The target is the chi subunit of DNA polymerase III from Atopomonas: MSARVDFYIQGSDQAQQRLILACQIAGKAYRTGQRVHLYCRDQAQLNTLDELLWSLRDEAFFAHDSQPPYHAPITLGHSDDAPKADVLINLAPNIPAFVGQFPRIMELLNQEPEVIQSGRDNYRHYRQQGYDLHSHNL

The starting nanobody, numbered sequentially like the target, is: QVQLVESGGGLVQPGGSLRLSCAASGFTFSRYFMNWYRQVPGQGLEWVTSINTGGTTAYADSVKGRFTVSRDNPKSTVSLQMNSLKPEDTGVYYCMAFLPSNLDYDHWGQGTQVTVSS

Predicted starting complex, target first:
Amino acid sequence: MSARVDFYIQGSDQAQQRLILACQIAGKAYRTGQRVHLYCRDQAQLNTLDELLWSLRDEAFFAHDSQPPYHAPITLGHSDDAPKADVLINLAPNIPAFVGQFPRIMELLNQEPEVIQSGRDNYRHYRQQGYDLHSHNL
Amino acid sequence: QVQLVESGGGLVQPGGSLRLSCAASGFTFSRYFMNWYRQVPGQGLEWVTSINTGGTTAYADSVKGRFTVSRDNPKSTVSLQMNSLKPEDTGVYYCMAFLPSNLDYDHWGQGTQVTVSS
Repeated sequence: MSARVDFYIQGSDQAQQRLILACQIAGKAYRTGQRVHLYCRDQAQLNTLDELLWSLRDEAFFAHDSQPPYHAPITLGHSDDAPKADVLINLAPNIPAFVGQFPRIMELLNQEPEVIQSGRDNYRHYRQQGYDLHSHNL
Repeated sequence: QVQLVESGGGLVQPGGSLRLSCAASGFTFSRYFMNWYRQVPGQGLEWVTSINTGGTTAYADSVKGRFTVSRDNPKSTVSLQMNSLKPEDTGVYYCMAFLPSNLDYDHWGQGTQVTVSS
């Protein structure tokens, strides 16, 4: 069985727009009863994403955990610790070692050259490993 | 037919400058990210720099501050200004174009030799 990987390619080259998109996707998944892990490149990116989740909440509060132990339906991390969840949203340049735990992976890219360069590397890796790949231009 | 043709390579002394050019044809140039890679003797292929469709650039740490990439969409060209050249910059420089909407769709030039030596 090959897990599904969706590459979402945003037309902006602004880093904050990419993180806002990640929050929106996580919120949608949460509202449909799915658990989401957001994998960040580092603590600085995680802190920015955490602030955005707090500021972008609407009538439905987004319960989330930014560090282990993980109990919330939306979780953020930049380490090898990940909860059991339905969706992995990758914002880091690397594919995490725990990627195989997730039935669905979302790679969020934009027009920042370094982001799309690492995304191309990750795309080739998933293809070589036999994943079911799909690309979406936003 | 897609074609990328590099030019401007040559022999230069350490501390010198060269300007590489890449002429593109056969595709809608303005929709592609343009890139420079190099093959350094005894090493694998190394990414040097990229410029996106809107002109945003990124550089490998080894060349930051010394190299400048630019593009001229009306002329379908990308250029690499290389200043303060070092012997470790010696290699074959390749122009590469990829379509950001298709992560597995790219085109490569034939390369141009840059030699930095006394």

All structures and binding changes here are computed predictions, not experimental observations.

Problem: What happens when the nanobody's Phe33 changes to His in CDR1, and Asp106 to Glu in CDR3?

Solution: The mutant scores above the starting design and becomes the reference, on which subsequent mutations are made. Phe33 rests against the target's Gln111 and Ile116, whereas His33 touches Gln111 and hydrogen-bonds to it, perhaps a better match for that amide. Glu106 preserves the salt bridges to target Arg120 and Arg124. Either mutation could be responsible.

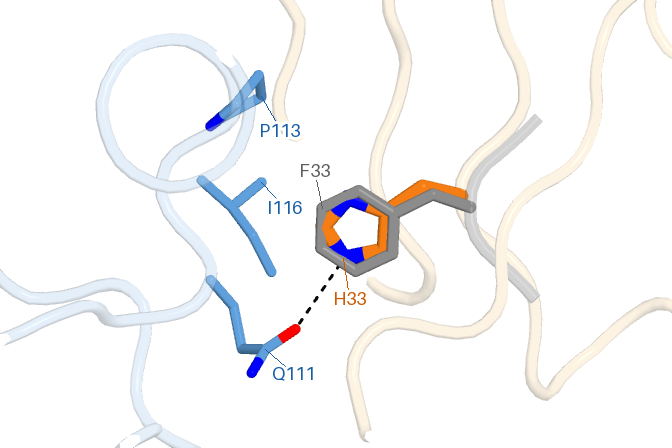
Phe33 (gray) to His (orange), with target Gln111, Pro113 and Ile116 in blue. These views use one predicted model apiece and draw its polar contacts as dashes; the discussion ignores those that don't recur across predictions.

Problem: How does His33 to Tyr fare with Asn52 to Ser in CDR2?

Solution: The pair is predicted to be very damaging. Tyr33 still hydrogen-bonds to target Gln111, but the shorter Ser52 loses asparagine's bonds to target Asp13 and the Gln111 backbone, a plausible cause. The binder's Leu103 also loses some packing.

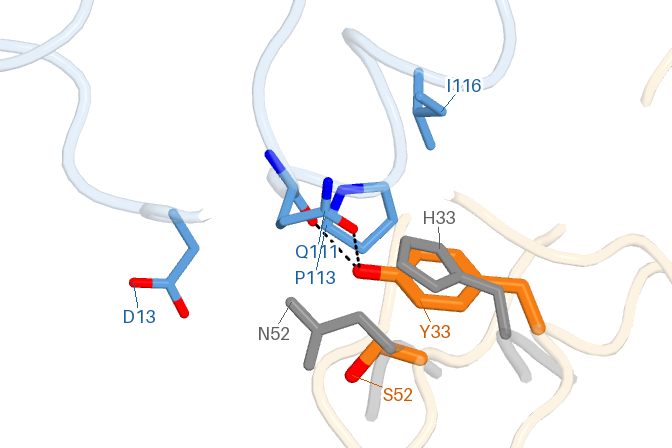
His33 to Tyr and Asn52 to Ser, near target Asp13 and Gln111.

Problem: What about Asn52 to Asp alone?

Solution: It scores far below the reference, and no reliable binding pose emerges. Aspartate lacks asparagine's hydrogen-bond donor and probably brings an unwelcome negative charge beside target Asp13.

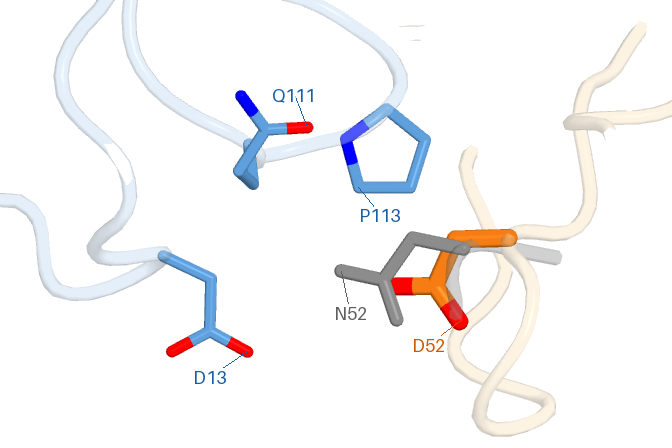
Asn52 to Asp, beside target Asp13, Gln111 and Pro113.

Problem: How does CDR3 respond to Phe98 to Tyr with Pro100 to Asp?

Solution: Severe damage is predicted, and the complex becomes uncertain. In the reference, Phe98 lies against target Ile116 and Arg120, while Pro100 grazes a patch including target Ile9 and Ile116. Polar groups may be costly near these hydrophobic side chains.

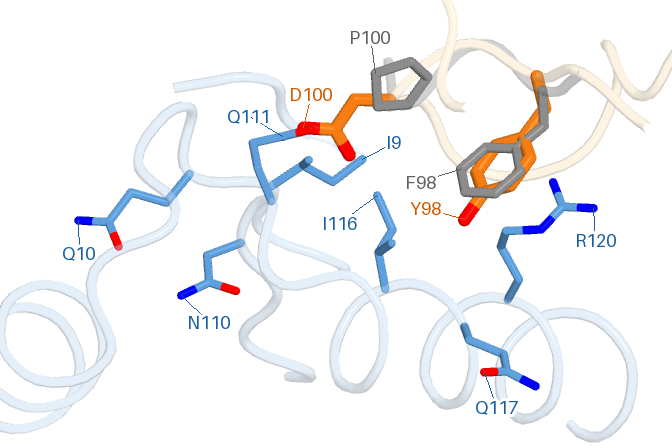
Phe98 to Tyr and Pro100 to Asp, overlaid on the reference pose near target Ile9, Ile116 and Arg120.

Problem: And Pro100 to Arg, with Thr57 to Asp in CDR2?

Solution: This mutant scores far lower and cannot be placed reliably. Thr57 only brushes target Pro113, and Pro100's contacts are also light, so lost contacts explain little. Proline's rigidity may help shape the loop.

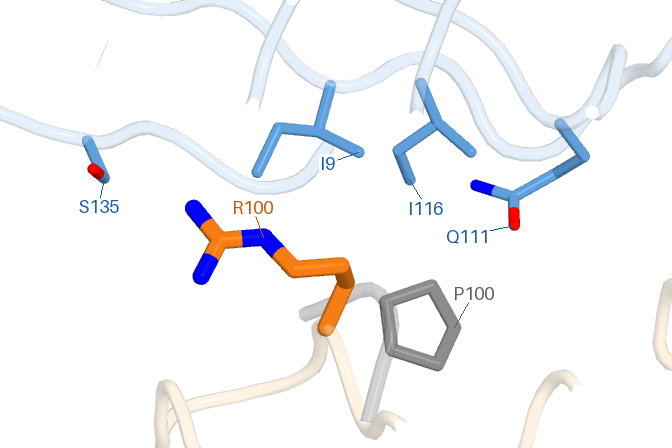
Pro100 to Arg, overlaid on the reference pose near target Ile9, Gln111 and Ile116.

Problem: What follows from Ser101 to Ala and Leu103 to Tyr in CDR3?

Solution: The combination is predicted to be highly damaging, leaving no trustworthy pose. Ser101 bonds to target Asn137 through its backbone, which alanine could also do. Leu103 nestles among target Phe7, Ile9, Leu109 and Tyr123, a largely hydrophobic pocket where tyrosine may be too bulky or polar.

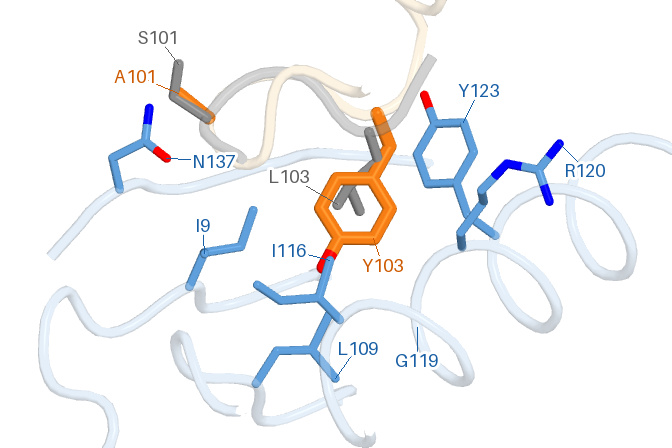
Ser101 to Ala and Leu103 to Tyr, with target Leu109, Tyr123 and Asn137.

Problem: Where do Phe98 to Trp and Ser101 to Pro lead?

Solution: They score far below the reference, with the binding geometry unresolved. Tryptophan might crowd target Ile116 and Arg120, while proline constrains the backbone and could disturb the bond to target Asn137.

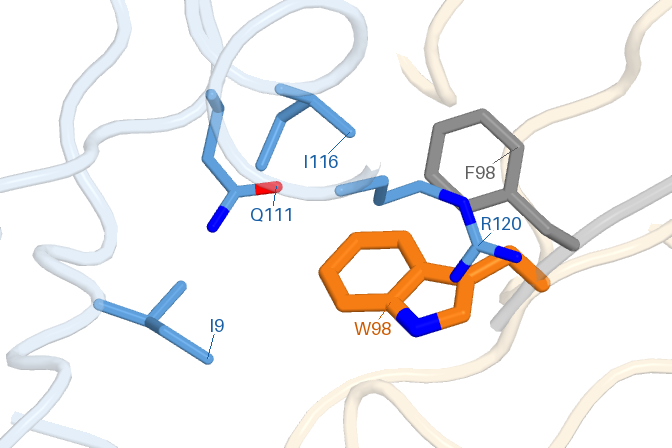
Phe98 to Trp, near target Ile116 and Arg120.

Problem: What if Phe98 to Trp accompanies Leu103 to Tyr?

Solution: Heavy damage is again predicted, without a dependable pose. Enlarging two residues that already pack against the target may overfill the interface, though neither mutation is tested alone.

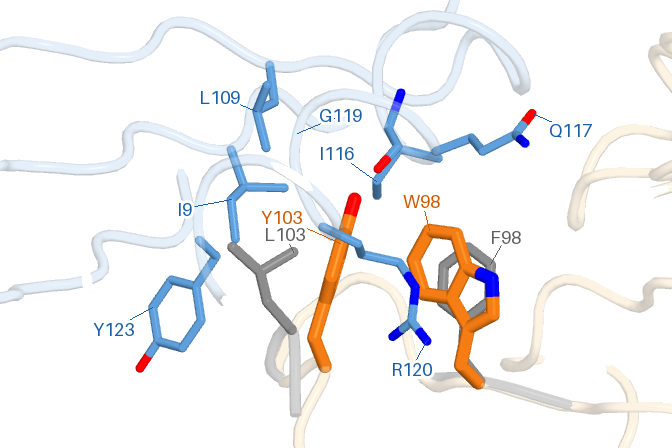
Phe98 to Trp and Leu103 to Tyr, overlaid on the reference pose near target Leu109, Ile116 and Arg120.

Problem: How do Asp104 to Glu and Tyr105 to Glu fare in CDR3?

Solution: They are predicted to be advantageous, and both enter the reference. Glu104 retains aspartate's salt bridge to target Arg127 and contact with target Tyr123, adding a hydrogen bond to that tyrosine, plausibly through its longer reach. Neither residue at 105 makes a consistent contact, although extra negative charge may suit this arginine-rich helix. Nearby, the binder's Met96 gains contact with target Arg120 as Leu103 loses it.

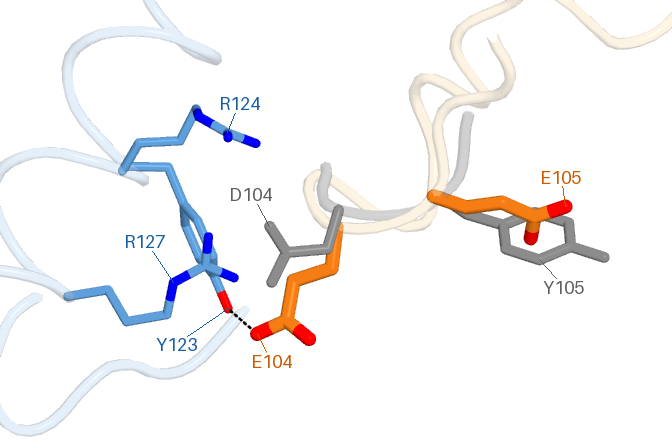
Asp104 to Glu and Tyr105 to Glu, with target Tyr123, Arg124 and Arg127.

Problem: What comes of Asn35 to Ser in CDR1, with Phe98 to Leu?

Solution: The mutant scores below the reference. Position 35 has no stable target contact in either design. Leu98 still reaches target Arg120 but no longer Ile116, suggesting that the ring fills this space better. The bond from binder Asn52 to target Asp13 also disappears.

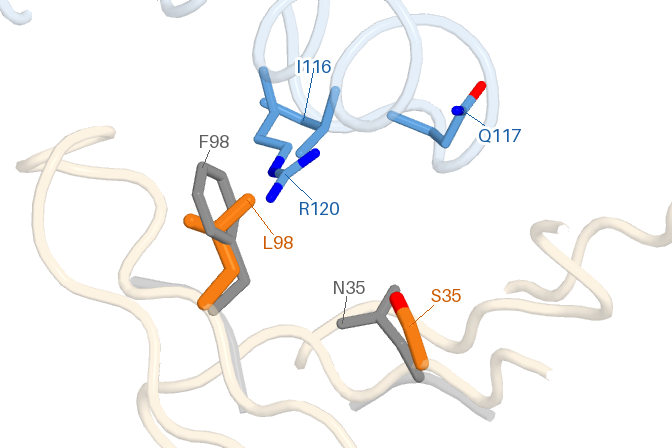
Asn35 to Ser and Phe98 to Leu, with target Ile116, Gln117 and Arg120.

Problem: What does Ser101 to Phe do alone?

Solution: It is predicted to be tolerated, scoring about level with the reference, which keeps serine. The backbone bond to target Asn137 gives way to packing against target Ile9 and Asn137, apparently an even trade.

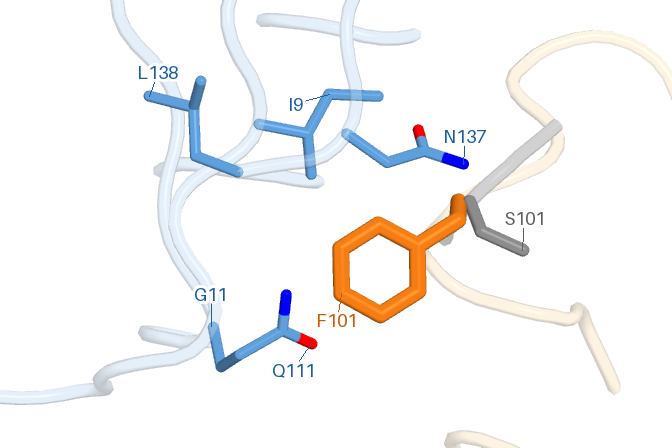
Ser101 to Phe, beside target Ile9 and Asn137.

Problem: How about Ala58 to Thr in CDR2, with Ser101 to Asn?

Solution: This pair scores far below the reference. Asn101 keeps the backbone bond to target Asn137. Ala58 touches target Pro113 and Glu114, but Thr58 meets only Pro113, and the binder's His33 loses its hold on target Gln111 and Ile116. The branched threonine may nudge the partners apart.

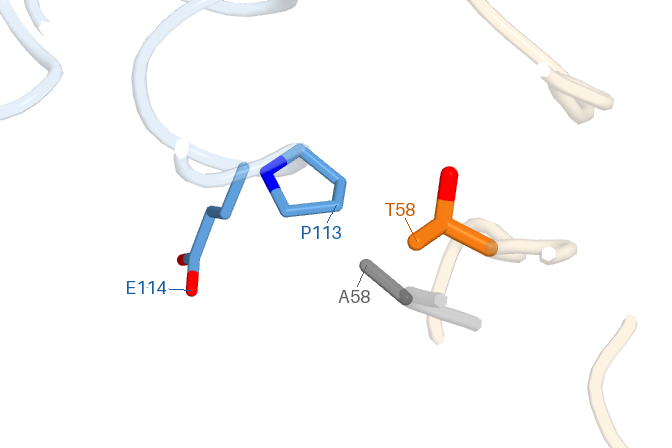
Ala58 to Thr, beside target Pro113 and Glu114.

Problem: What is the effect of Ser101 to Leu?

Solution: It is predicted to be strongly damaging. Leucine touches target Asn137 but loses the backbone bond. Unlike phenylalanine, it gains no packing against target Ile9, which may leave that loss uncompensated.

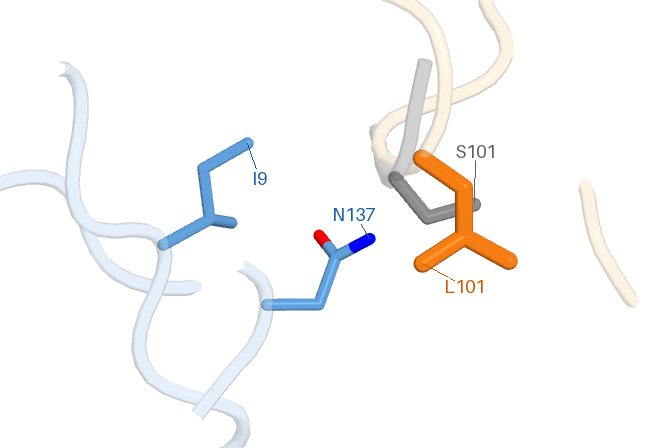
Ser101 to Leu, beside target Ile9 and Asn137.

Problem: What happens on reverting Glu106 to Asp?

Solution: The mutant scores above the reference and replaces it. The shorter acid keeps the salt bridge to target Arg120 but gives up Arg124. Meanwhile, the binder's Asn102 and Glu105 gain backbone hydrogen bonds to Arg120, and Leu103 packs against it again. A better fit around this arginine may outweigh the packing lost elsewhere.

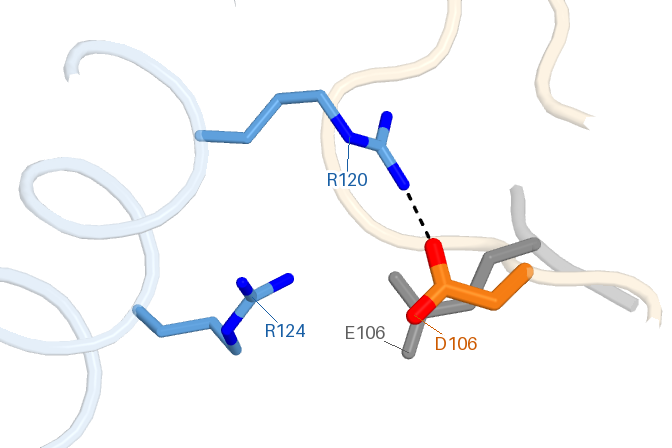
Glu106 to Asp, with target Arg120 and Arg124.

Problem: How do Phe98 to Glu and Asn102 to Lys perform?

Solution: They score far lower, and no convincing pose is found. Glutamate removes the ring that covers target Ile116, while lysine may be repelled by target Arg120, the partner of Asn102's backbone.

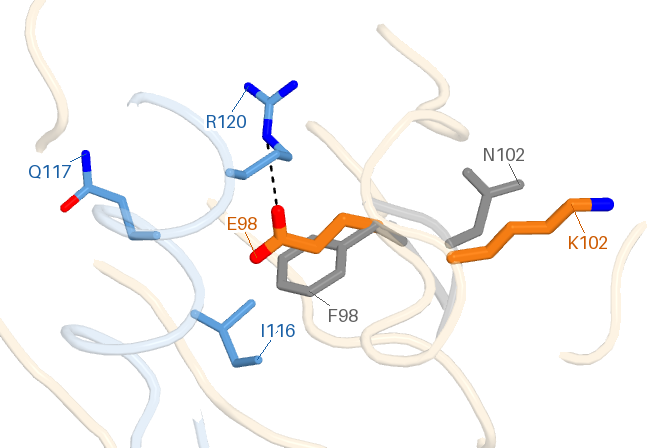
Phe98 to Glu and Asn102 to Lys, near target Ile116 and Arg120.

Problem: What results from Asn52 to Ser with Leu103 to Met?

Solution: The pair is predicted to be severely damaging. Methionine touches the same pocket residues as leucine, but serine again forfeits the bonds to target Asp13 and Gln111. That points toward position 52, without clearing methionine.

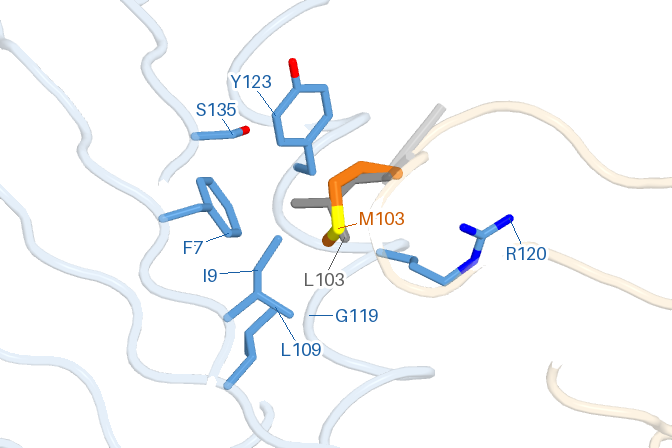
Leu103 to Met, among target Phe7, Ile9, Leu109 and Tyr123.

The best design carries Phe33 to His, Asp104 to Glu and Tyr105 to Glu, with Asp106 restored. It scores far above the start and has a confidently predicted interface: QVQLVESGGGLVQPGGSLRLSCAASGFTFSRYHMNWYRQVPGQGLEWVTSINTGGTTAYADSVKGRFTVSRDNPKSTVSLQMNSLKPEDTGVYYCMAFLPSNLEEDHWGQGTQVTVSS

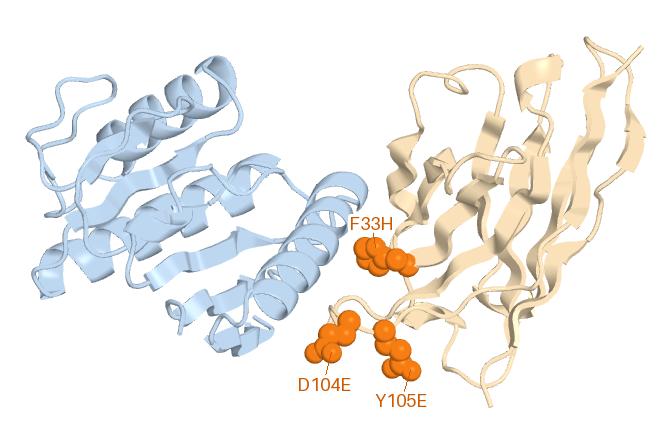
The final complex, with the target pale blue, the binder pale orange and the changed side chains as orange spheres.

The predictions favor a binder with a hydrophobic center and polar contacts on either side. At the center, Leu103 occupies the pocket formed by target Phe7, Ile9, Leu109 and Tyr123, while Phe98 covers target Ile116 and Arg120. Toward the target's Asp13 and Gln111, they favor hydrogen-bonding side chains: His33, Thr56 and especially Asn52. Nearby, a small Ala58 fits against target Pro113 and Glu114, and framework Trp47 rests on target Gln117. Toward the target's arginine-rich helix, they favor an acidic stretch, with Glu104 pairing with Arg127, and Asp106 and the loop backbone holding Arg120.

The clearest things to avoid are aspartate at binder position 52 and leucine at 101. Evidence from paired mutations also argues, less directly, against shortening Asn52, enlarging Ala58, replacing Phe98 or Pro100, and putting tyrosine at 103.